How does a small protein hold on to a surface where oily and charged side chains lie close together? Covering aromatic rings is favorable, but covering a charge costs its water shell unless a partner takes the water's place. That is the problem at this largely loop-built site on a histidine phosphatase family protein from Cyanobacteriota.

The target: MSQTIWIARHGNRLDFVRPEWFDTADRRYDPPLSKDGFVQAKQLAQRLKGENIRHIFASPFLRTVQTAHAVAEALDLPLKLEWGICEWLNPEWMSTKPETAPLAELVKKYPRIDLNYQSYLVPQYPEAPESVCLNRAAKTASYLAATFSEDILLVGHGATVLGSTMGFIPGVTDFDIRTPLCCLVKLVRENDQWAIPQSGSHWRIALNGDTSHLDEPISSRTTAWSIK

The starting binder, a nanobody: QVQLQESGGGLVQAGGSLRLSCAVSGITARYMNMYWYRQAPGKQRELVAIIEPYAGANYADSAKGRFTISRDNTKNTVYLQMDNLKPEDTAVYYCNAYQYPLNYWGQGTQVTVSS

The two are predicted to dock like this:
């Protein structure tokens, strides 16, 4: 049975909708989903409910945990937190190592988190240039697909959705893959020879940044910073 | 020492075209949410176009079909191609680079469209 790889980006962020959130934020690099971001997460969950996904991995950032947990609830699956697909730890964005919620805090609100799962890879702040992030995401995605033979879902960020895809299709770029908020990338194996499997794998993109499950295209989201 | 420097504004007849440039230094524009805003005299600043890392371009309704945002990563520069200009497009146009908590603005470039 051929393995399918699903890769998703988190839903819309609270700071994109309400920038005043930063005035009281405890963890300034770890915004939660916005209200419409939670709607998107539910729509993603509904889209995936009929699929044969057996394992869900998410970046430990709150917005990706919240997105992935909605899917985990709909599919009745545990959620595995994987640092290897976390946000790009870019020093141009983040002047210090980002703080995220401790695991003990997260499990109180997100009980499907699998406490026995350990990340394959934990990146070190800072990550520069971009290729450092893309490469560790590619390694992580390849490792997970090799380790978990069933269909899997990875929930990450714009850079790590691209990097995870590179783990299966080397040489893709951000010209080849679009990663709007709460999009889906679907990777399937090509096998033209039915009787005798060949060594090695050939993957193709069956969905490329697909947002057809959302009520409204991501392009209509406001990410505008209010002036002042 | 982050700097955004707009250029390419000027006086143009209605129906004409202009291309605005935003030269970026001190940060990598490809990694930022890049915006064009405009502000007419006595009005609030309004969004015109966005180009996001990995997610592509989006436009306000007033710009859709006439304006195109793009970037050249080798020059670290963002552009706004404005076609079929109308007198109501007259404004100061601002480039903005945003990725919380980073929020950088250019000084603006004047666009004047005569009828």
């Amino acid at each position: 049975m051929s393995q399918t790889i699903w890769i998703a980006r988190h839903g819309n962020r609270l700071d994109f909708v309400r920038p005043e959130w930063f005035d009281t934020a405890d963890r300034r690099y770890d915004p939660p989903l916005s209200k419409d971001g939670f709607v998107q997460a539910k729509q993603l969950a509904q889209r995936l409910k009929g699929e044969n996904i057996r394992h869900i991995f998410a970046s430990p950032f709150l917005r990706t945990v919240q997105t992935a947990h909605a899917v985990a609830e709909a599919l009745d699956l545990p959620l595995k937190l994987e640092w290897g697909i976390c946000e790009w730890l870019n020093p141009e964005w983040m002047s210090t190592k980002p703080e995220t919620a401790p695991l003990a805090e997260l499990v109180k609100k997100y009980p499907r988190i699998d406490l026995n799962y350990q990340s394959y890879l934990v990146p070190q702040y800072p990550e520069a240039p971009e290729s450092v992030c893309l490469n560790r995401a590619a390694k992580t995605a390849s490792y997970l697909a090799a380790t978990f033979s069933e269909d899997i879902l990875l929930v990450g960020h714009g850079a790590t959705v691209l990097g995870s895809t590179m783990g299966f299709i080397p040489g893709v770029t951000d010209f080849d893959i679009r990663t709007p908020l709460c999009c889906l990338v679907k990777l399937v194996r090509e096998n033209d020879q039915w009787a005798i499997p060949q060594s090695g794998s050939h993957w193709r993109i069956a969905l490329n940044g697909d947002t057809s499950h959302l009520d409204e295209p991501i392009s209509s989201r406001t990410t505008a910073w209010s002036i002042k | 020492q982050v700097q955004l420097q707009e250029s390419g504004g000027g006086l143009v007849q209605a129906g004409g075209s202009l291309r605005l440039s935003c030269a970026v230094s001190g940060i990598t524009a490809r990694y930022m949410n890049m915006y064009w805003y405009r502000q007419a005299p006595g009005k609030q600043r309004e969004l015109v176009a966005i180009i996001e890392p990995y997610a592509g371009a989006n436009y306000a309704d007033s710009a859709k079909g006439r304006f195109t945002i793009s970037r050249d990563n080798t020059k670290n520069t963002v552009y706004l191609q404005m076609d079929n200009l109308k007198p109501e497009d007259t404004a100061v146009y601002y480039c903005n680079a945003y990725q919380y908590p980073l929020n950088y603005w250019g000084q603006g470039t004047q666009v004047t469209v005569s009828s």

Every structure and every change in binding here is a computer prediction, not a measurement. Numbering runs sequentially along each chain rather than by an antibody scheme. Substitutions are always in the binder, and the residues they touch are the target's. Each candidate is compared with the parent, the best design so far.

Q: What does Y54K/A55M do? In the binder's CDR2 loop, Y54 hydrogen-bonds to target E130, packs against it and G158, A159 and L162, and pairs backbones with T179. A55 rests on P180.

A: It is predicted to weaken binding greatly, and the parent stays. No reliable docking emerges. A flexible lysine may be a poor replacement for a fitted ring, though both substitutions are suspects.

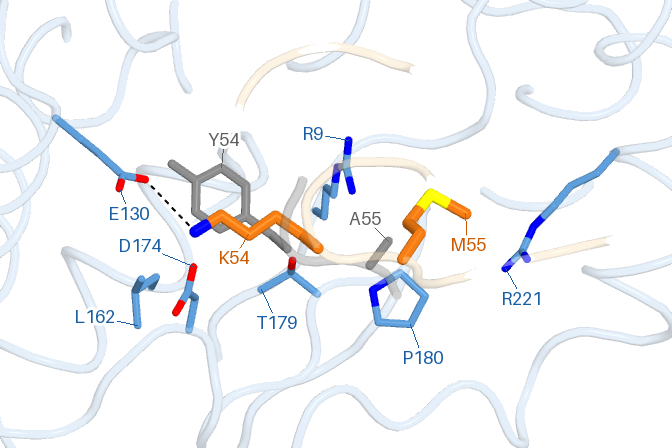
Y54K/A55M near target E130, L162 and P180, with old side chains gray, new ones orange and target residues blue. Here and below, any dashes link polar atoms that lie close in one sampled model; some don't hold up in repeat predictions, and the text doesn't count them.

Q: What about N33D/P53I? N33 in CDR1 only grazes target F16, and P53 in CDR2 has no lasting contact.

A: The pair is predicted to strengthen binding and becomes the parent. I53 packs on target W93, while D33 has no steady partner. Binder Y31 shifts its packing from W93 to E92, and binder Y100 from R28 to D15 and F16. Hydrocarbon against tryptophan plausibly helps, but neither substitution is tested alone.

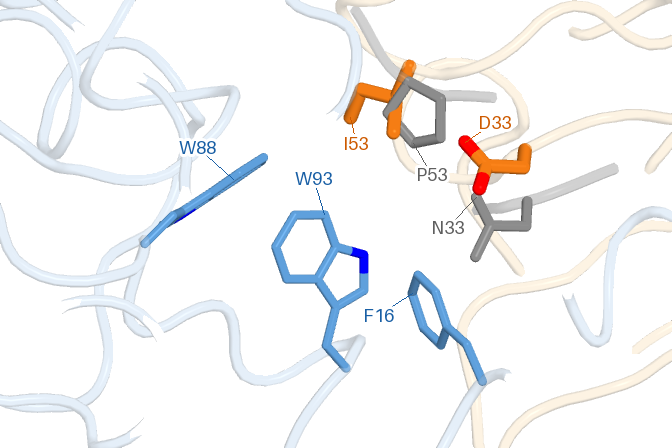
P53I/N33D with target F16, W88 and W93.

Q: How does Y31S/Y54R/L102V fare? Y31 in CDR1 packs on target W88, E92 and E130 and makes a backbone hydrogen bond to W93. Y54 sits between E130 and L162, and L102 in CDR3 brushes E92 and W93.

A: Predicted binding weakens sharply, with no dependable pose, so the parent stands. Removing two well-packed rings at once probably costs too much.

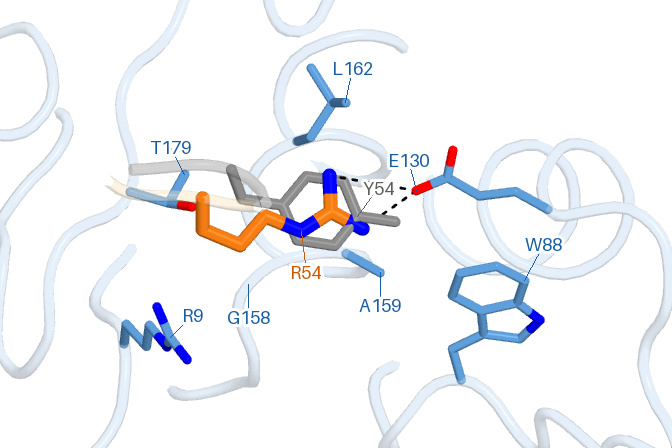
Y54R among target W88, E130, L162 and T179.

Q: What follows from I27W/Y98W/Y100F? I27 in CDR1 skims target E92, and Y98 in CDR3 skims F16. Y100 packs on D15, F16, P19 and F22, hydrogen-bonding to the backbone of the last two.

A: This candidate is predicted to weaken binding severely and is dropped. Its placement is too uncertain to read contacts from. The missing hydroxyl or crowding by two tryptophans could be responsible.

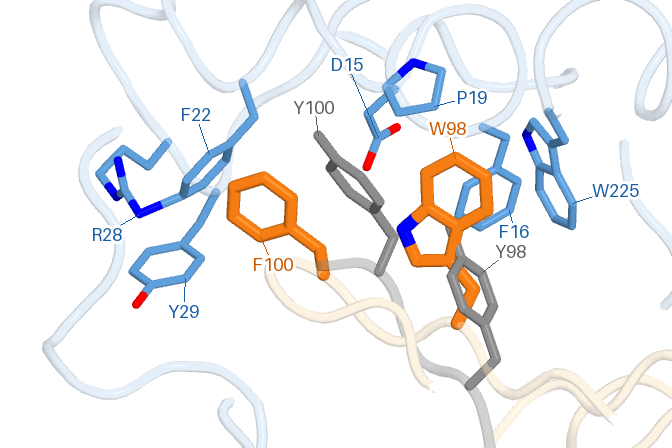
Y100F/Y98W near target D15, F16, P19 and F22.

Q: And Y31R/A55V/Y100Q? Here Y31 leaves its place against target W88, E92 and E130, A55 its contact with P180, and Y100 its patch around F16 and F22.

A: Predicted binding is essentially unchanged, and the parent is kept. R31 retains the W88 packing and the backbone bond to W93, V55 still meets P180, and Q100 hydrogen-bonds to the backbone of D15 and P19. Arginine's flat tip and glutamine's amide may each cover part of a tyrosine's job.

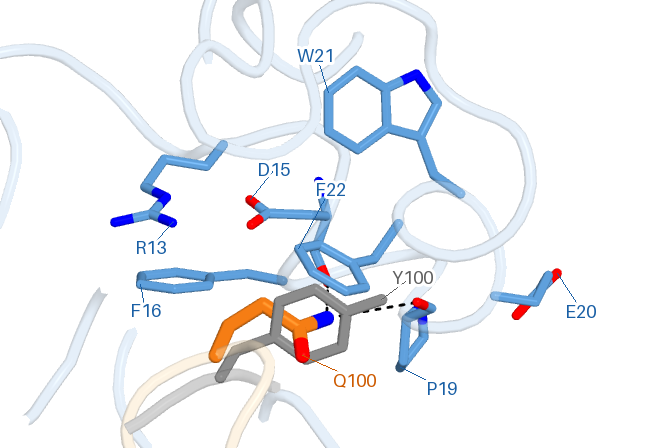
Y100Q beside target D15, F16, P19 and F22.

Q: Where does Y54M/G56N/Y98I lead? Y54 holds target E130, L162 and T179, whereas G56 in CDR2 and Y98 only brush R178 and F16, respectively.

A: The combination is predicted to weaken binding heavily, yields no trustworthy complex and is set aside. Methionine is oily but has neither ring nor hydroxyl, so greasiness alone may not suffice at 54.

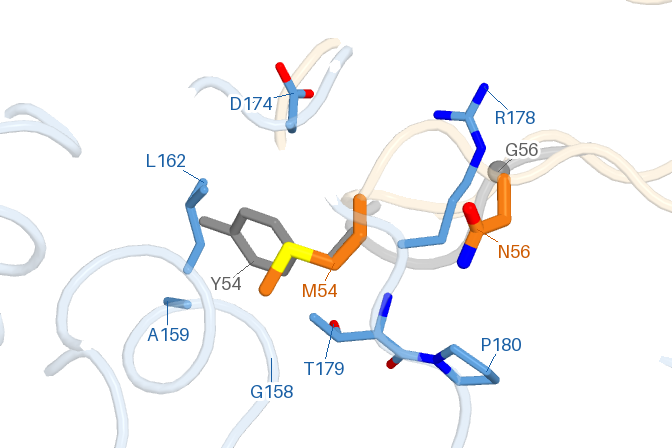
Y54M/G56N laid onto the parent's pose, near target L162, R178 and T179.

Q: What of Y35L/I53L/Y54P? Y35 in CDR1 has no regular partner, I53 lies on target W93, and Y54 bonds to both E130 and T179.

A: Predicted binding is far weaker, no convincing arrangement appears, and the parent remains. Proline lacks both the aromatic ring and a backbone NH, which could disrupt the packing and the pairing with T179.

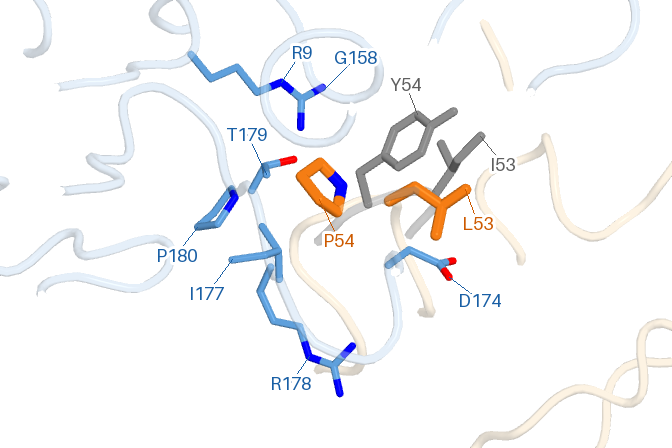
Y54P/I53L laid onto the parent's pose, near target G158, T179 and P180.

Q: What happens with N58D/Q99M/P101D? N58 in CDR2 makes no sustained contact. In CDR3, Q99 packs on target W93 and P101 on F22.

A: Together they are predicted to strengthen binding, giving a new parent. D58 forms a salt bridge with target R221, D101 forms one with R28 while keeping F22, and M99 stays on W93. Binder Y100 trades D15 and F16 for Y29 and a hydrogen bond to R63, and binder A55 gains a backbone bond to R178. Pairing acids with arginines is a likely benefit, although the credit cannot be divided.

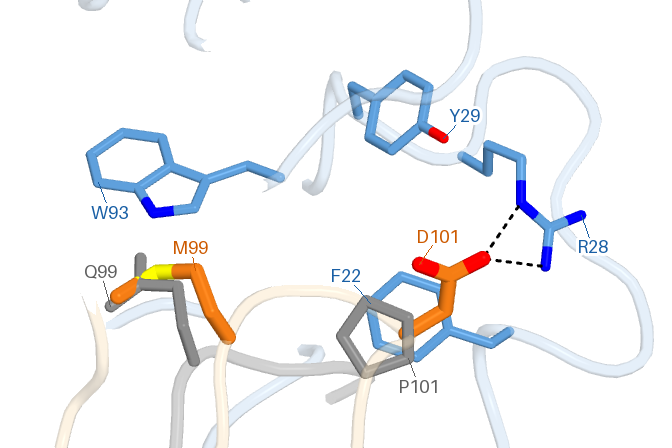
P101D/Q99M with target F22, R28, Y29 and W93.

Q: How about A55M/M99L/Y100F? A55 meets target R178 and P180, and M99 meets W93. Y100 now packs among R13, F22, Y29, W93 and M94, hydrogen-bonding to R63 and E87.

A: These substitutions are predicted to weaken binding and are not kept. F100 has the same packing partners but neither hydrogen bond. L99 stays on W93, and M55 touches T179, P180 and I218 without the R178 bond. The likeliest cost is the hydroxyl, whose loss leaves two target charges without that polar partner.

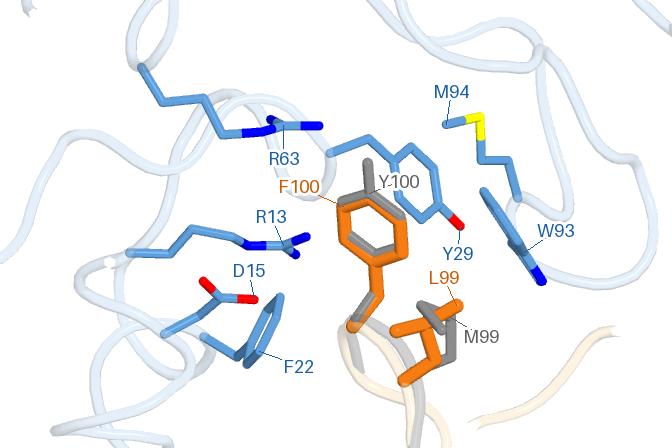
Y100F/M99L among target F22, Y29, R63 and W93.

Q: What comes of M32W/A57P/Y98G? M32 in CDR1 grazes target W93, and A57 in CDR2 grazes R178. Y98 now packs on F16 and hydrogen-bonds to the D15 backbone.

A: The set is predicted to strengthen binding and is carried forward. W32 packs on target E92 and W93 and hydrogen-bonds to E92, while P57 and G98 have no stable contacts. Binder R45 picks up I227, and binder A55 loses its R178 bond. Tryptophan, offering both a broad face and an NH donor, may outweigh the losses, though changes in loop shape could also contribute.

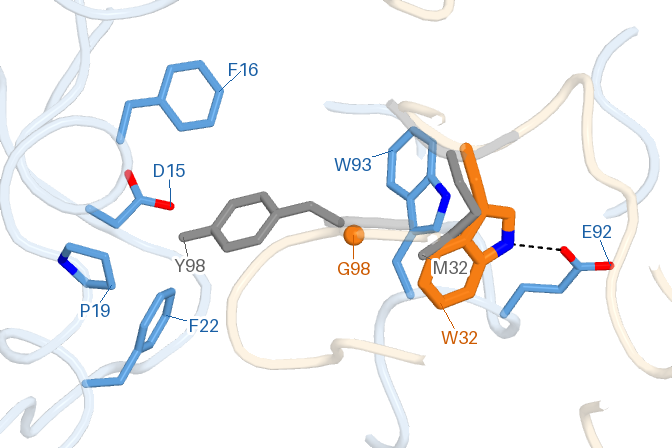
Y98G/M32W near target D15, F16, E92 and W93.

Q: What does Y54K/L102I do in this parent? Y54 still spans target E130, G158, A159, L162 and T179, and L102 now packs on W93.

A: Binding is predicted to weaken greatly, so the parent holds. K54 makes salt bridges with target E130 and D174 and keeps G158, A159 and T179, but loses L162. I102 only brushes E92 and W93. Elsewhere in the binder, R30 loses its bridge to D174, R45 leaves I227 and A55 leaves P180. The new charge pairs apparently cannot repay the lost packing, and one may simply displace an existing bridge.

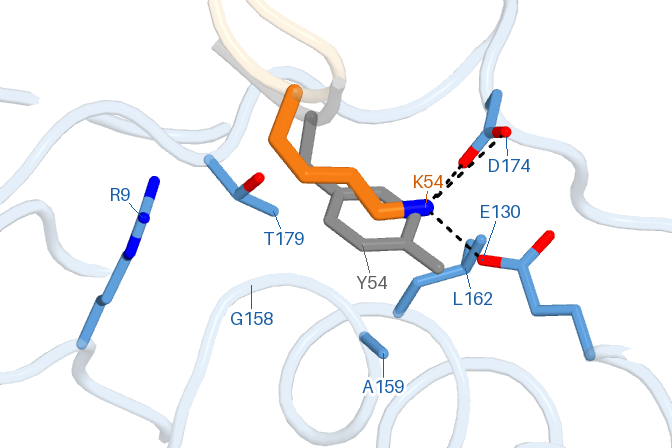
Y54K with target E130, L162, D174 and T179.

Q: And Y100D/D101Q/N103K, all in CDR3? Y100 packs on target F22, Y29, P31, W93 and M94 and bonds to R63 and E87. D101 touches F22 and pairs with R28, and N103 skims W225.

A: The trio is predicted to weaken binding and is discarded. D100 bridges to target R13 but sits near the like-charged D15, and of the old packing keeps only F22. Q101 loses the R28 bridge, and K103 finds no steady partner. Aspartate seems too small for the space the ring filled.

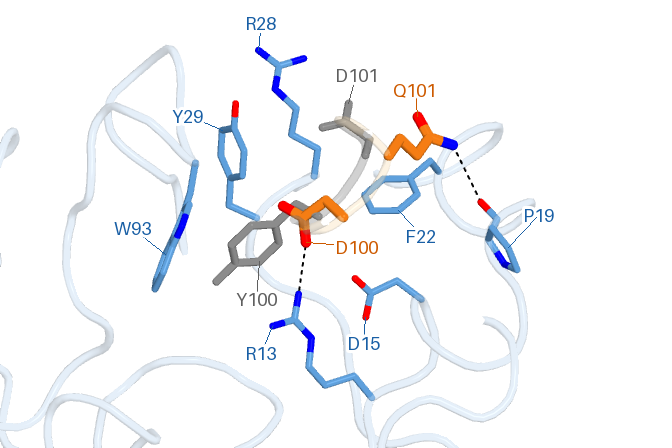
Y100D/D101Q near target R13, D15, F22 and R28.

Q: What results from Y31K/I50V/N103S? Y31 packs on target W88 and E130, with its backbone bond to W93. I50 in CDR2 has no persistent contact, and N103 lightly touches W225.

A: Predicted binding weakens a great deal, and the parent is retained. The nanobody shifts, K31 and V50 hold nothing steadily, and S103 just reaches target S226. Binder T28 loses its hydrogen bonds to E92, and binder A55 leaves P180. Arginine was tolerated at 31 in an earlier parent, so a flat group against W88 may be what lysine lacks.

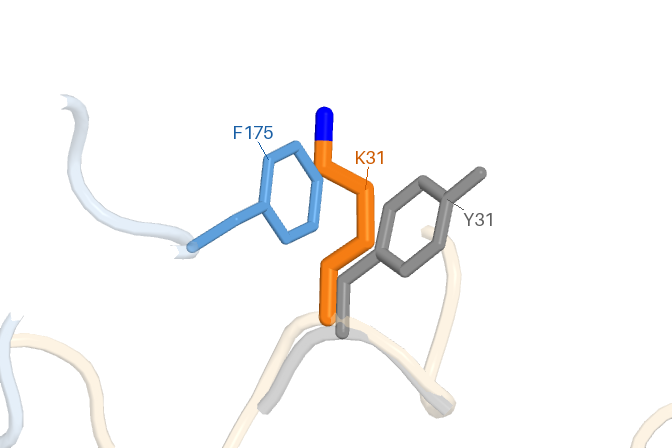
Y31K and target F175, with the parent laid onto the candidate's pose.

Q: What about A55L/D58T/D101Y? A55 rests on target P180, D58 pairs with R221, and D101 touches F22 and pairs with R28.

A: The candidate is predicted to weaken binding and is not adopted. L55 keeps P180, T58 only grazes S219, and Y101 packs on F22, R28 and Y29, hydrogen-bonding to Y29. Both salt bridges disappear, as does binder Y54's backbone pairing with T179. The added ring probably cannot make up for them.

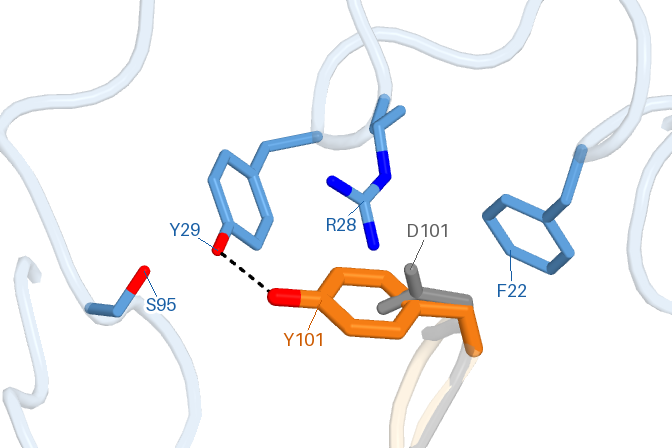
D101Y beside target F22, R28 and Y29.

The best design carries M32W/N33D/P53I/A57P/N58D/Y98G/Q99M/P101D. Its modelled interface is confident, and it is predicted to bind far more strongly than the start.

Its sequence: QVQLQESGGGLVQAGGSLRLSCAVSGITARYWDMYWYRQAPGKQRELVAIIEIYAGPDYADSAKGRFTISRDNTKNTVYLQMDNLKPEDTAVYYCNAGMYDLNYWGQGTQVTVSS

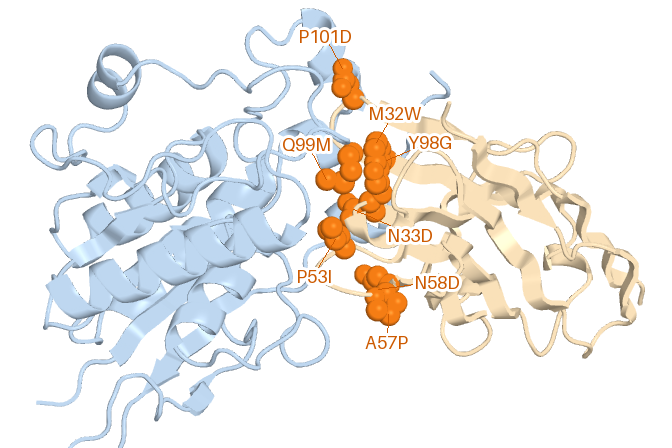
The whole final complex, with the target pale blue, the binder pale orange and side chains that differ from the start as orange spheres.

So what does this target want? Because substitutions came in groups, each preference is an inference. The predictions favor tyrosine at binder position 54, packed against target L162 and bonded to E130, and tyrosine at 100, with its ring among F22, Y29 and W93 and its hydroxyl toward R63 and E87. They favor a flat side chain at 31 against W88, and tryptophan at 32 and hydrophobic residues at 99 and 102 around W93. Binder T28 supplies hydrogen bonds to target E92, R30 pairs with E130 and D174, and aspartates at 58 and 101 pair with target R221 and R28.

The predictions argue against replacing Y54, shortening Y100 to aspartate or removing its hydroxyl, putting lysine at 31, and giving up those two aspartates. Here, new salt bridges appear to help when they add to existing packing, and not when they come at the cost of a well-seated ring.